Side-chain choices for a minibinder against UniProt D3E3M2

The starting design is a helical minibinder of 101 residues that lays its second and third helices against a mostly helical surface of the protein with UniProt accession D3E3M2, possibly just one domain of it. All structures here are computer models, and every effect on binding is predicted from them rather than measured.

Target sequence: MVELRVNAGNVKNPNVHKIGIIALGSHLENHGPALPIDTDAKIASHIAFQASLESGAKFLGVIYPAHELKEINHGIHVSLEDLTDEIVKVLKSAKKFLRISSVIIVNGHGGNLPIVTTLYDIEERTGLLITLNSKIIESEGPHGGSGELSMAKALGIIDESQVENQTNLEEYGEVGLYMFGEARRNDPNIEEGALDVEENGVYVDDVYGQELLKLAINSVLLDVEKQLDSHYGY

Starting binder: SDEELAEKIEELLERAKELVRRAIELDREGRYEEAFRLYLEAIELLLRALRKLWRALEEEPDPERREELRKEIEELRREIEEYLKRAEELREILWEERAEK

The two are predicted to dock like this:
């Protein structure tokens, strides 16, 4: 078996190469006609990859399966248990071969937030320190709305010819989660987002998108700093 | 309502202003990681305020009020860019300090 030089090319900090950064989907969700179905994965992957470049932490790729509430059916999802098991499987492999000791998971999808309830299980089963970073979810606003459109423009993944149709909520009711009445009744934040896209439309500005991405990237870099301080004794 | 939106914007801006003031103090004391964290928290609040200001602009029919909102948005964007730039400078300082060990 080949012996990997896991520390090769480290130009930043000897302990940062023991940190992995991995993006978490989704890649199978409708986001209106202006955004691809893998918008979440592309945004989270960009954030995770850029943070790995700037810190020297290892980029571990993307976990594509995603969780969502039963009443939100805009894509193809898995149970929380199945998602948790997939995360554990991927991270055990990464720990074994890359000799990492901690991971930052960059979450690109609001439906994945319940992973916070299984983080301890993931840590116990992998032996890794895990940080879940959902900053971009907290900052971007409604599903398929202005934040995602603006970030997509900054990343070059927007179909601008379809932006005028993005708020045709009769046809593209997944935007703002507008069509999901039960979800809206159950969660006032979902209701607020649906009303926002209906009443105020969407806004596309690549400078705003760049600012959201920079906020999220720096949030991940702060998590790198915290792991270096608390876990590696710096 | 218009009053509720304006109140939410003012609350976000006031909270961000306090975070920035504290971040600047920490920055001057050489407590760079804490300053970096507070700058990022302030930026998040400012981006939320920016989105709400865009909403206020879309709802405003009076051309003179619309121009005032556009200027406020432009000013806020300049502030966000300034604080992002300082946060990135602090991160470089923190990485440089680690490299010296």
């Amino acid at each position: 078996m080949v012996e990997l030089r896991v520390n090769a090319g480290n130009v930043k900090n000897p302990n940062v190469h023991k940190i992995g950064i991995i993006a978490l989907g989704s890649h199978l969700e409708n986001h209106g006609p202006a955004l691809p179905i893998d918008t979440d994965a592309k945004i989270a992957s960009h954030i995770a990859f850029q943070a790995s470049l700037e810190s020297g932490a290892k980029f571990l790729g993307v976990i594509y399966p995603a969780h969502e509430l039963k009443e939100i059916n805009h894509g193809i999802h898995v149970s929380l248990e199945d998602l948790t098991d997939e995360i554990v499987k991927v991270l055990k492999s990464a720990k074994k071969f890359l000799r990492i000791s901690s991971v930052i998971i960059v979450n690109g999808h609001g439906g994945n937030l319940p992973i916070v309830t299984t983080l301890y299980d993931i840590e116990e089963r992998t032996g890794l320190l895990i940080t879940l970073n959902s900053k971009i979810i907290e900052s971007e606003g409604p599903h398929g709305g202005s934040g995602e459109l603006s970030m997509a423009k900054a990343l070059g993944i927007i179909d601008e010819s379809q932006v005028e149709n993005q708020t045709n909520l009769e046809e593209y009711g997944e935007v703002g989660l507008y069509m999901f009445g039960e979800a809206r009744r159950n969660d006032p934040n979902i209701e607020e987002g649906a009303l926002d896209v209906e009443e105020n439309g969407v806004y596309v500005d690549d400078v705003y998108g760049q600012e959201l991405l920079k906020l999220a990237i720096n949030s991940v870099l702060l998590d790198v700093e915290k792991q270096l301080d608390s876990h590696y004794g710096y | 309502s218009d009053e509720e939106l304006a109140e939410k914007i003012e609350e976000l801006l006031e909270r961000a202003k306090e975070l920035v003031r504290r971040a600047i103090e920490l920055d001057r004391e050489g407590r760079y990681e804490e300053a970096f964290r507070l700058y990022l928290e302030a930026i998040e609040l400012l981006l939320r305020a920016l989105r709400k200001l865009w909403r206020a602009l879309e709802e405003e029919p009076d051309p003179e009020r619309r121009e005032e909102l556009r200027k406020e948005i432009e000013e806020l964007r300049r502030e966000i860019e300034e604080y992002l730039k300082r946060a990135e400078e602090l991160r470089e300082i923190l990485w440089e300090e680690r490299a010296e060990k």

On helix 2, binder Phe36, Leu40, Leu47 and Leu50 cover a strip of the target running from Tyr208 through Leu215 to Leu222. Binder Glu44 pairs with target Lys135, and binder Trp54 rests on the target's loop residue Tyr203. On helix 3, binder Leu84 meets target Glu211 and Lys214, while binder Trp95 lies against target Val224 and Leu228. Each variant is built on the best design so far, the baseline, and compared with it.

Following Lys8 to Ser in helix 1, this binder is predicted to hold the target far less tightly. Neither side chain has a steady target contact, so direct contacts don't explain the loss. Serine is a poorer helix former and may unsettle the binder's fold. Lys8 stays.

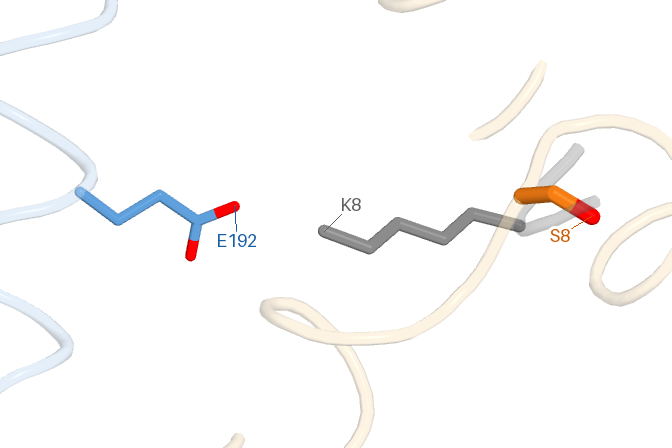
Binder Lys8 to Ser is shown with target Glu192, with the old side chain gray, the new one orange and the target blue. Here and below, any dashes link polar atoms that lie close in one sampled model; the discussion ignores those that don't recur across predictions.

Binding-wise, the variant with Arg55 to Glu, Glu58 to Arg and Glu59 to Lys is predicted to be about unchanged. On helix 2, position 55 trades its salt bridge with target Asp196 for a like-charge encounter. Meanwhile, all three new side chains hydrogen bond to target Asn200, and Arg58 also reaches the backbone of target Val202. Gains and losses may cancel, and the set is dropped.

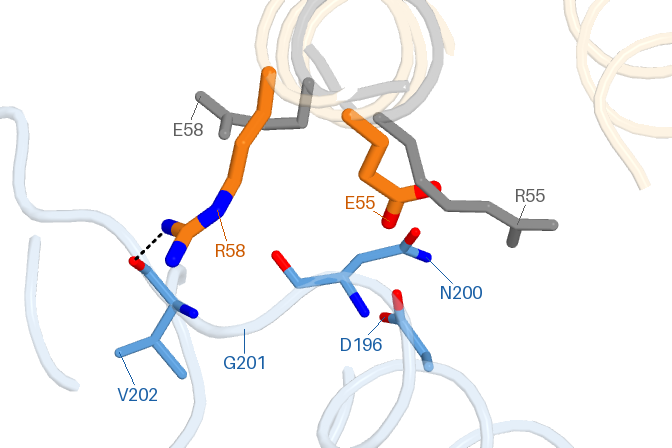
Binder Arg55 to Glu and Glu58 to Arg are shown with target Asp196, Asn200 and Val202.

Given Leu57 to Ala and Leu84 to Met, the model expects greatly improved binding. Position 57 on helix 2 has no steady target contact before or after. On helix 3, Met84 keeps leucine's contacts with target Glu211 and Lys214 and adds Leu215. A longer, flexible nonpolar chain plausibly reaches the hydrophobic strip better, though this variant cannot separate the two substitutions. Both enter the baseline.

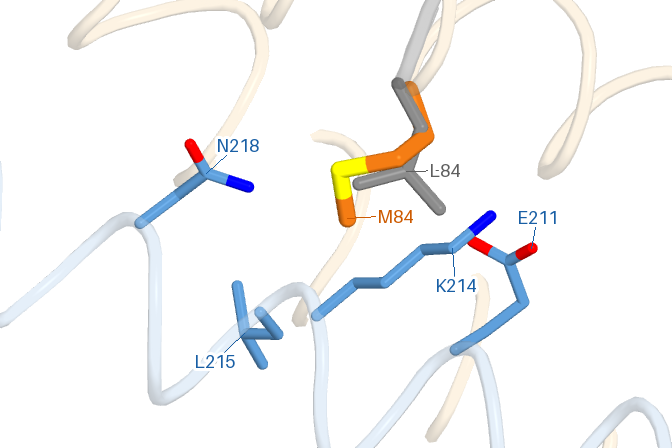
Binder Leu84 to Met is shown with target Glu211, Lys214, Leu215 and Asn218.

For Glu92 to Ala on helix 3, computed binding is about as strong as the baseline's. Alanine removes a negative charge near target Glu54 and makes no lasting contact itself. That repulsion apparently costs little, and Glu92 remains in the baseline.

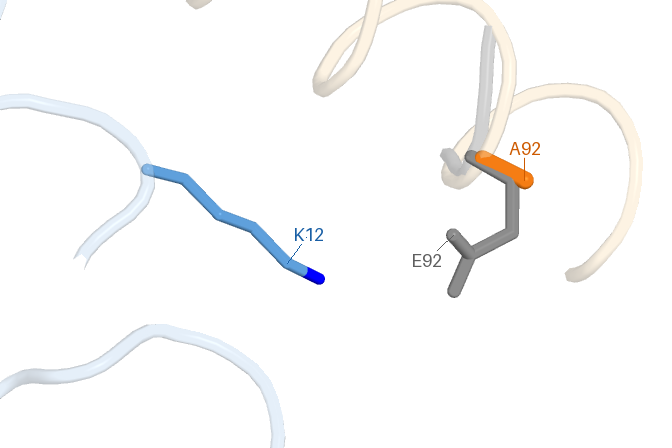
Binder Glu92 to Ala is shown with target Lys12.

Following Arg37 to Glu, Arg55 to Gln, Glu58 to Arg and Glu59 to Lys, all on helix 2, the design is predicted to bind about as tightly as before. Glu37 still touches target Leu222 and gains a salt bridge with Lys226, while Gln55 replaces the salt bridge to target Asp196 with a hydrogen bond. Binder Arg58 and Lys59 hydrogen bond to the target's Val202 backbone and Asn200, respectively. Such polar contacts may gain little because water competes for them. None of the substitutions is kept.

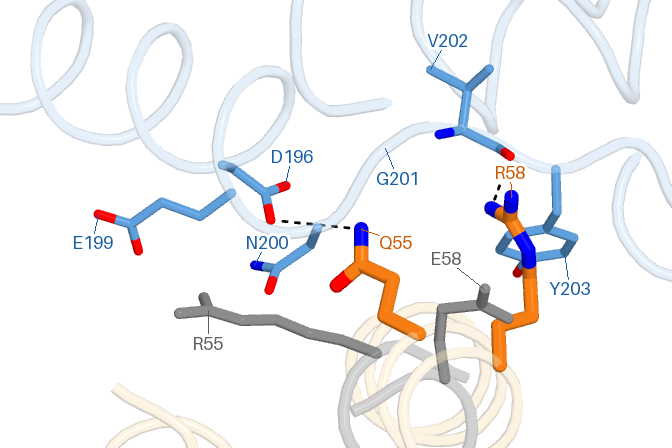
Binder Arg55 to Gln and Glu58 to Arg are shown with target Asp196, Asn200 and Val202.

In predicted binding, the Trp54 to Ser variant is impaired. Tryptophan spans target Tyr203 and Asp205, whereas serine reaches only Tyr203. The broad ring probably covers this loop better in the present setting, so Trp54 stays.

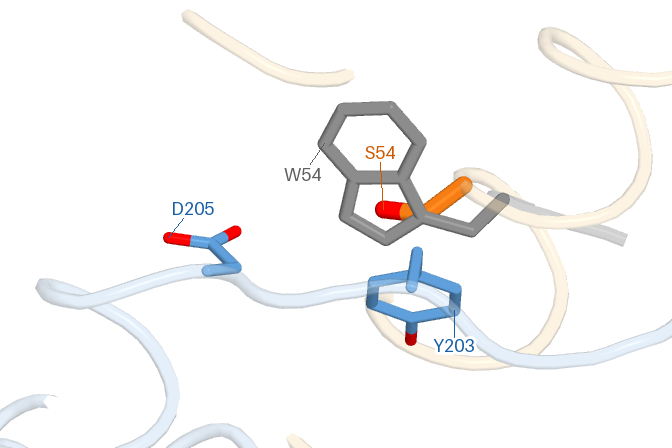
Binder Trp54 to Ser is shown with target Tyr203 and Asp205.

Given Arg55 to Glu, Ile73 to Val and Met84 to Leu, the model expects sharply diminished binding. Leu84 touches only target Lys214, giving up Glu211 and Leu215. Glu55 gains a hydrogen bond to target Ser146 but puts an acid beside Asp196 where there was a salt bridge. Position 73 on helix 3 stays off the interface. Lost packing and repulsion could both contribute, and the baseline holds.

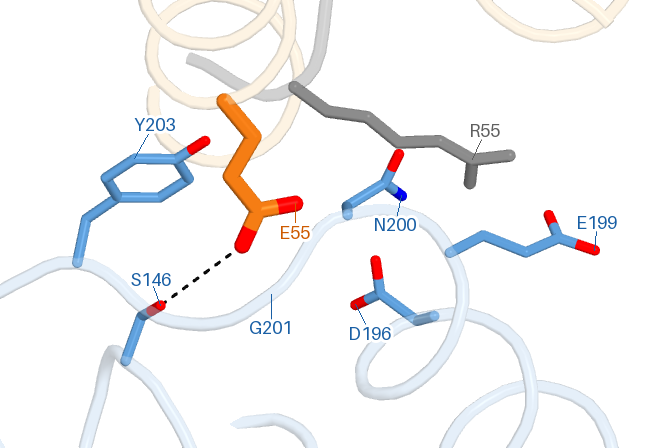
Binder Arg55 to Glu is shown with target Ser146, Asp196, Asn200 and Tyr203.

When Arg55 to Gln, Glu59 to Lys and Ile73 to Val are assessed together, modelled binding is stronger than the baseline's. Gln55 gives up the salt bridge with target Asp196 and lies against Tyr203 as well as Asn200. Lys59 hydrogen bonds to target Asn200, which glutamate only grazed, and Val73 makes no steady contact. Removing an acid near this acidic stretch of the target may help, but no substitution can be credited alone. All three carry forward.

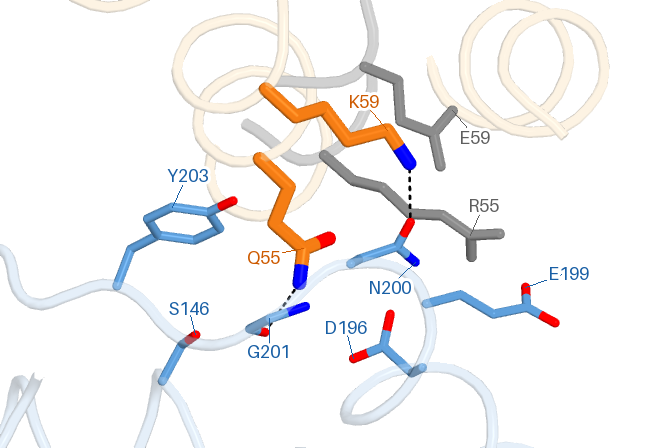
Binder Arg55 to Gln and Glu59 to Lys are shown with target Asp196, Asn200 and Tyr203.

Following Trp54 to Ser and Glu58 to Arg, the binder is expected to hold on about as tightly as the baseline. Serine keeps target Tyr203 but loses Asp205 and Tyr208. Arg58 touches Tyr203, as glutamate did, and adds a hydrogen bond to the backbone of target Val202, perhaps offsetting the missing ring. The pair is not adopted.

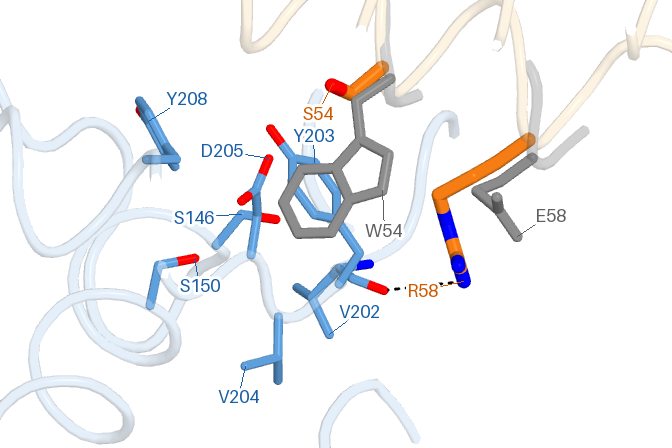
Binder Trp54 to Ser and Glu58 to Arg are shown with target Val202, Tyr203, Asp205 and Tyr208.

Binding-wise, the variant with Leu47 to Phe, Leu50 to Trp and Gln55 to Val is predicted to be severely impaired. Phe47 meets the same target residues as leucine (Tyr208, Glu211, Leu212 and Leu215), and Trp50 still meets only Tyr208. Val55 loses target Tyr203, and binder Leu40 comes away from target Leu215 and Leu222. The bulky rings may prop helix 2 off the surface, though valine, a weak helix former, could share the blame. All three are discarded.

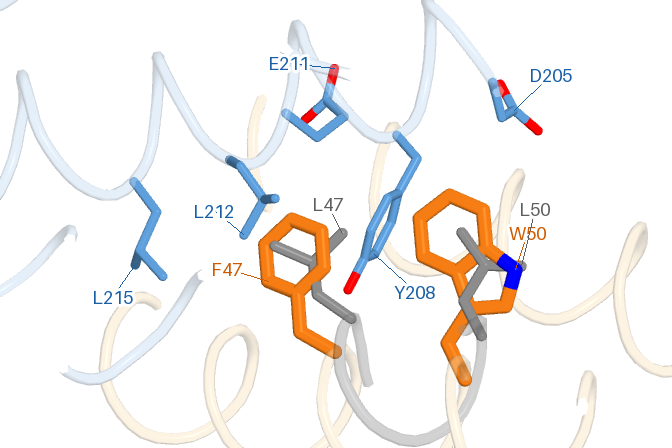
Binder Leu47 to Phe and Leu50 to Trp are shown with target Tyr208, Glu211, Leu212 and Leu215.

Given Ala6 to Lys, Arg37 to Glu and Glu96 to Ala, the model expects essentially unaltered binding. Positions 6 and 96, on helices 1 and 3, have no steady target contact in either form. Glu37 keeps target Leu222 and again pairs with Lys226, once more with no net benefit to the variant. The baseline stays.

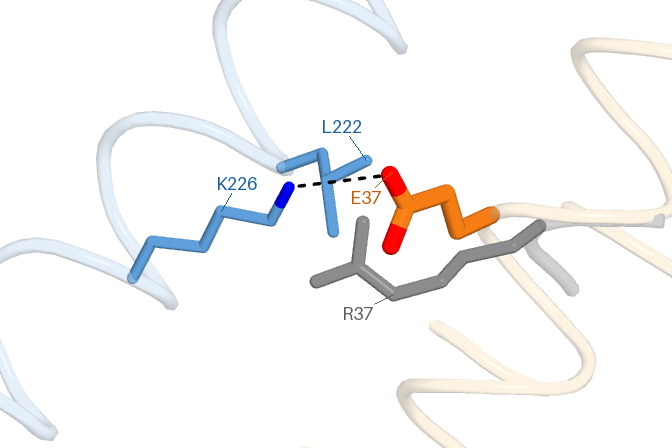
Binder Arg37 to Glu is shown with target Leu222 and Lys226.

For Trp54 to Ser, Glu58 to Arg and Glu92 to Ala together, computed binding is slightly stronger than the baseline's. Ser54 again gives up target Asp205 and Tyr208, while binder Arg51 joins it and Arg58 around target Tyr203. Position 92 has no steady contact either way. Only Ala92 distinguishes this from the earlier neutral pair, yet it was neutral alone on an older baseline, and the contacts don't explain the small gain. All three are kept.

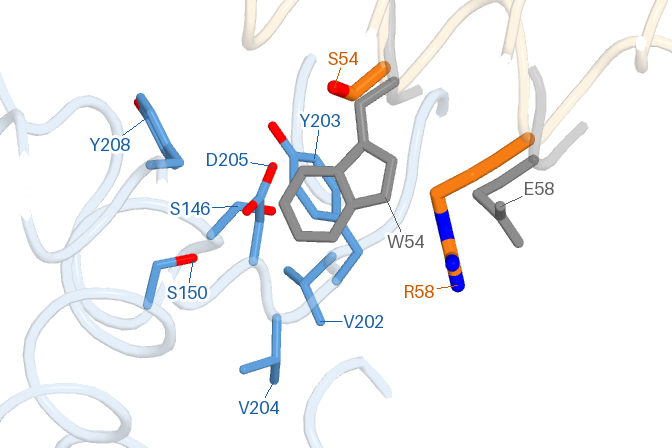
Binder Trp54 to Ser and Glu58 to Arg are shown with target Ser146, Tyr203, Asp205 and Tyr208.

Following Met84 to Lys, the design is predicted to bind less tightly. Lysine still lies along target Glu211 and Lys214 and even forms a salt bridge with Glu211, but it loses Leu215. Since this substitution comes alone, it suggests that nonpolar contact matters more here than a charge pair. Met84 stays.

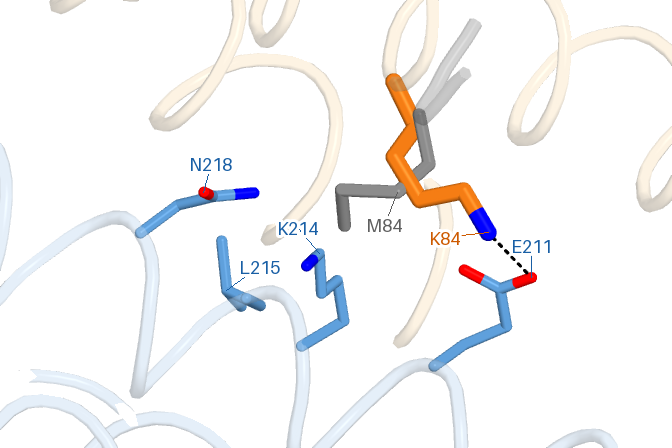
Binder Met84 to Lys is shown with target Glu211, Lys214, Leu215 and Asn218.

In predicted binding, the variant with Gln55 to Phe and Ala99 to Arg is about unchanged. Phe55 spreads over target Asn200 through Tyr203 but forfeits the hydrogen bond that glutamine makes to Asp196 in this baseline. Near the end of helix 3, Arg99 hydrogen bonds to the backbone of target Lys12, which alanine only brushed. The trade seems even, and neither is kept.

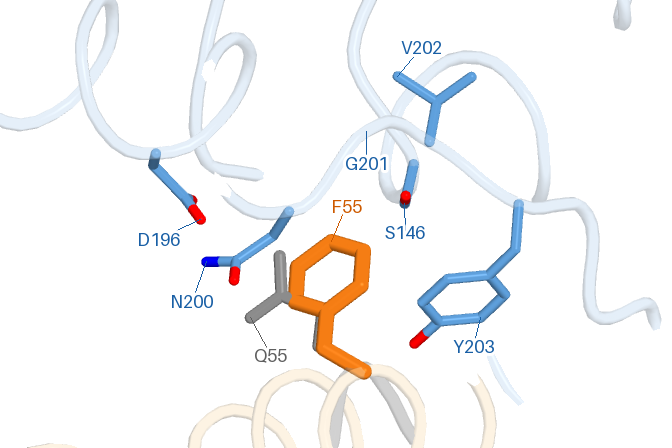
Binder Gln55 to Phe is shown with target Asp196, Asn200, Gly201, Val202 and Tyr203.

The best design overall carries Trp54 to Ser, Arg55 to Gln, Leu57 to Ala, Glu58 to Arg, Glu59 to Lys, Ile73 to Val, Leu84 to Met and Glu92 to Ala. It is predicted to bind far better than the start, with a confidently modelled interface.

Final binder: SDEELAEKIEELLERAKELVRRAIELDREGRYEEAFRLYLEAIELLLRALRKLSQAARKEPDPERREELRKEVEELRREIEEYMKRAEELRAILWEERAEK

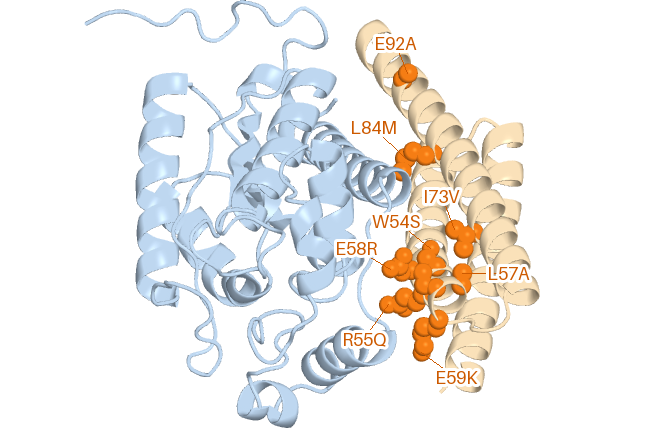
The final complex is shown with the target pale blue, the binder pale orange and the side chains that differ from the start as orange spheres.

The predictions favor a binder that covers the target's Tyr208, Leu212, Leu215 and Leu222 with well-fitted nonpolar side chains: Phe36, leucines at 40, 47 and 50, and methionine at 84 reaching target Leu215. Around that strip, binder Glu44, Arg77, Arg91 and Arg98 pair with target Lys135, Asp205, Glu54 and Asp229, respectively, and binder Trp95 covers target Val224 and Leu228. Those surrounding positions, like 36 and 40, were never varied, so their value is inferred from contacts alone.

Near target Asp196, Asn200 and Tyr203, the predictions favor binder Gln55 and Lys59, with either tryptophan at 54 or serine accompanied by Arg58. They disfavor lysine at 84, serine at 8, serine at 54 as a lone change, and the combinations that restore Leu84 or put large aromatics at 47 and 50. An added salt bridge or hydrogen bond is, by itself, a poor guide to better predicted binding on this surface.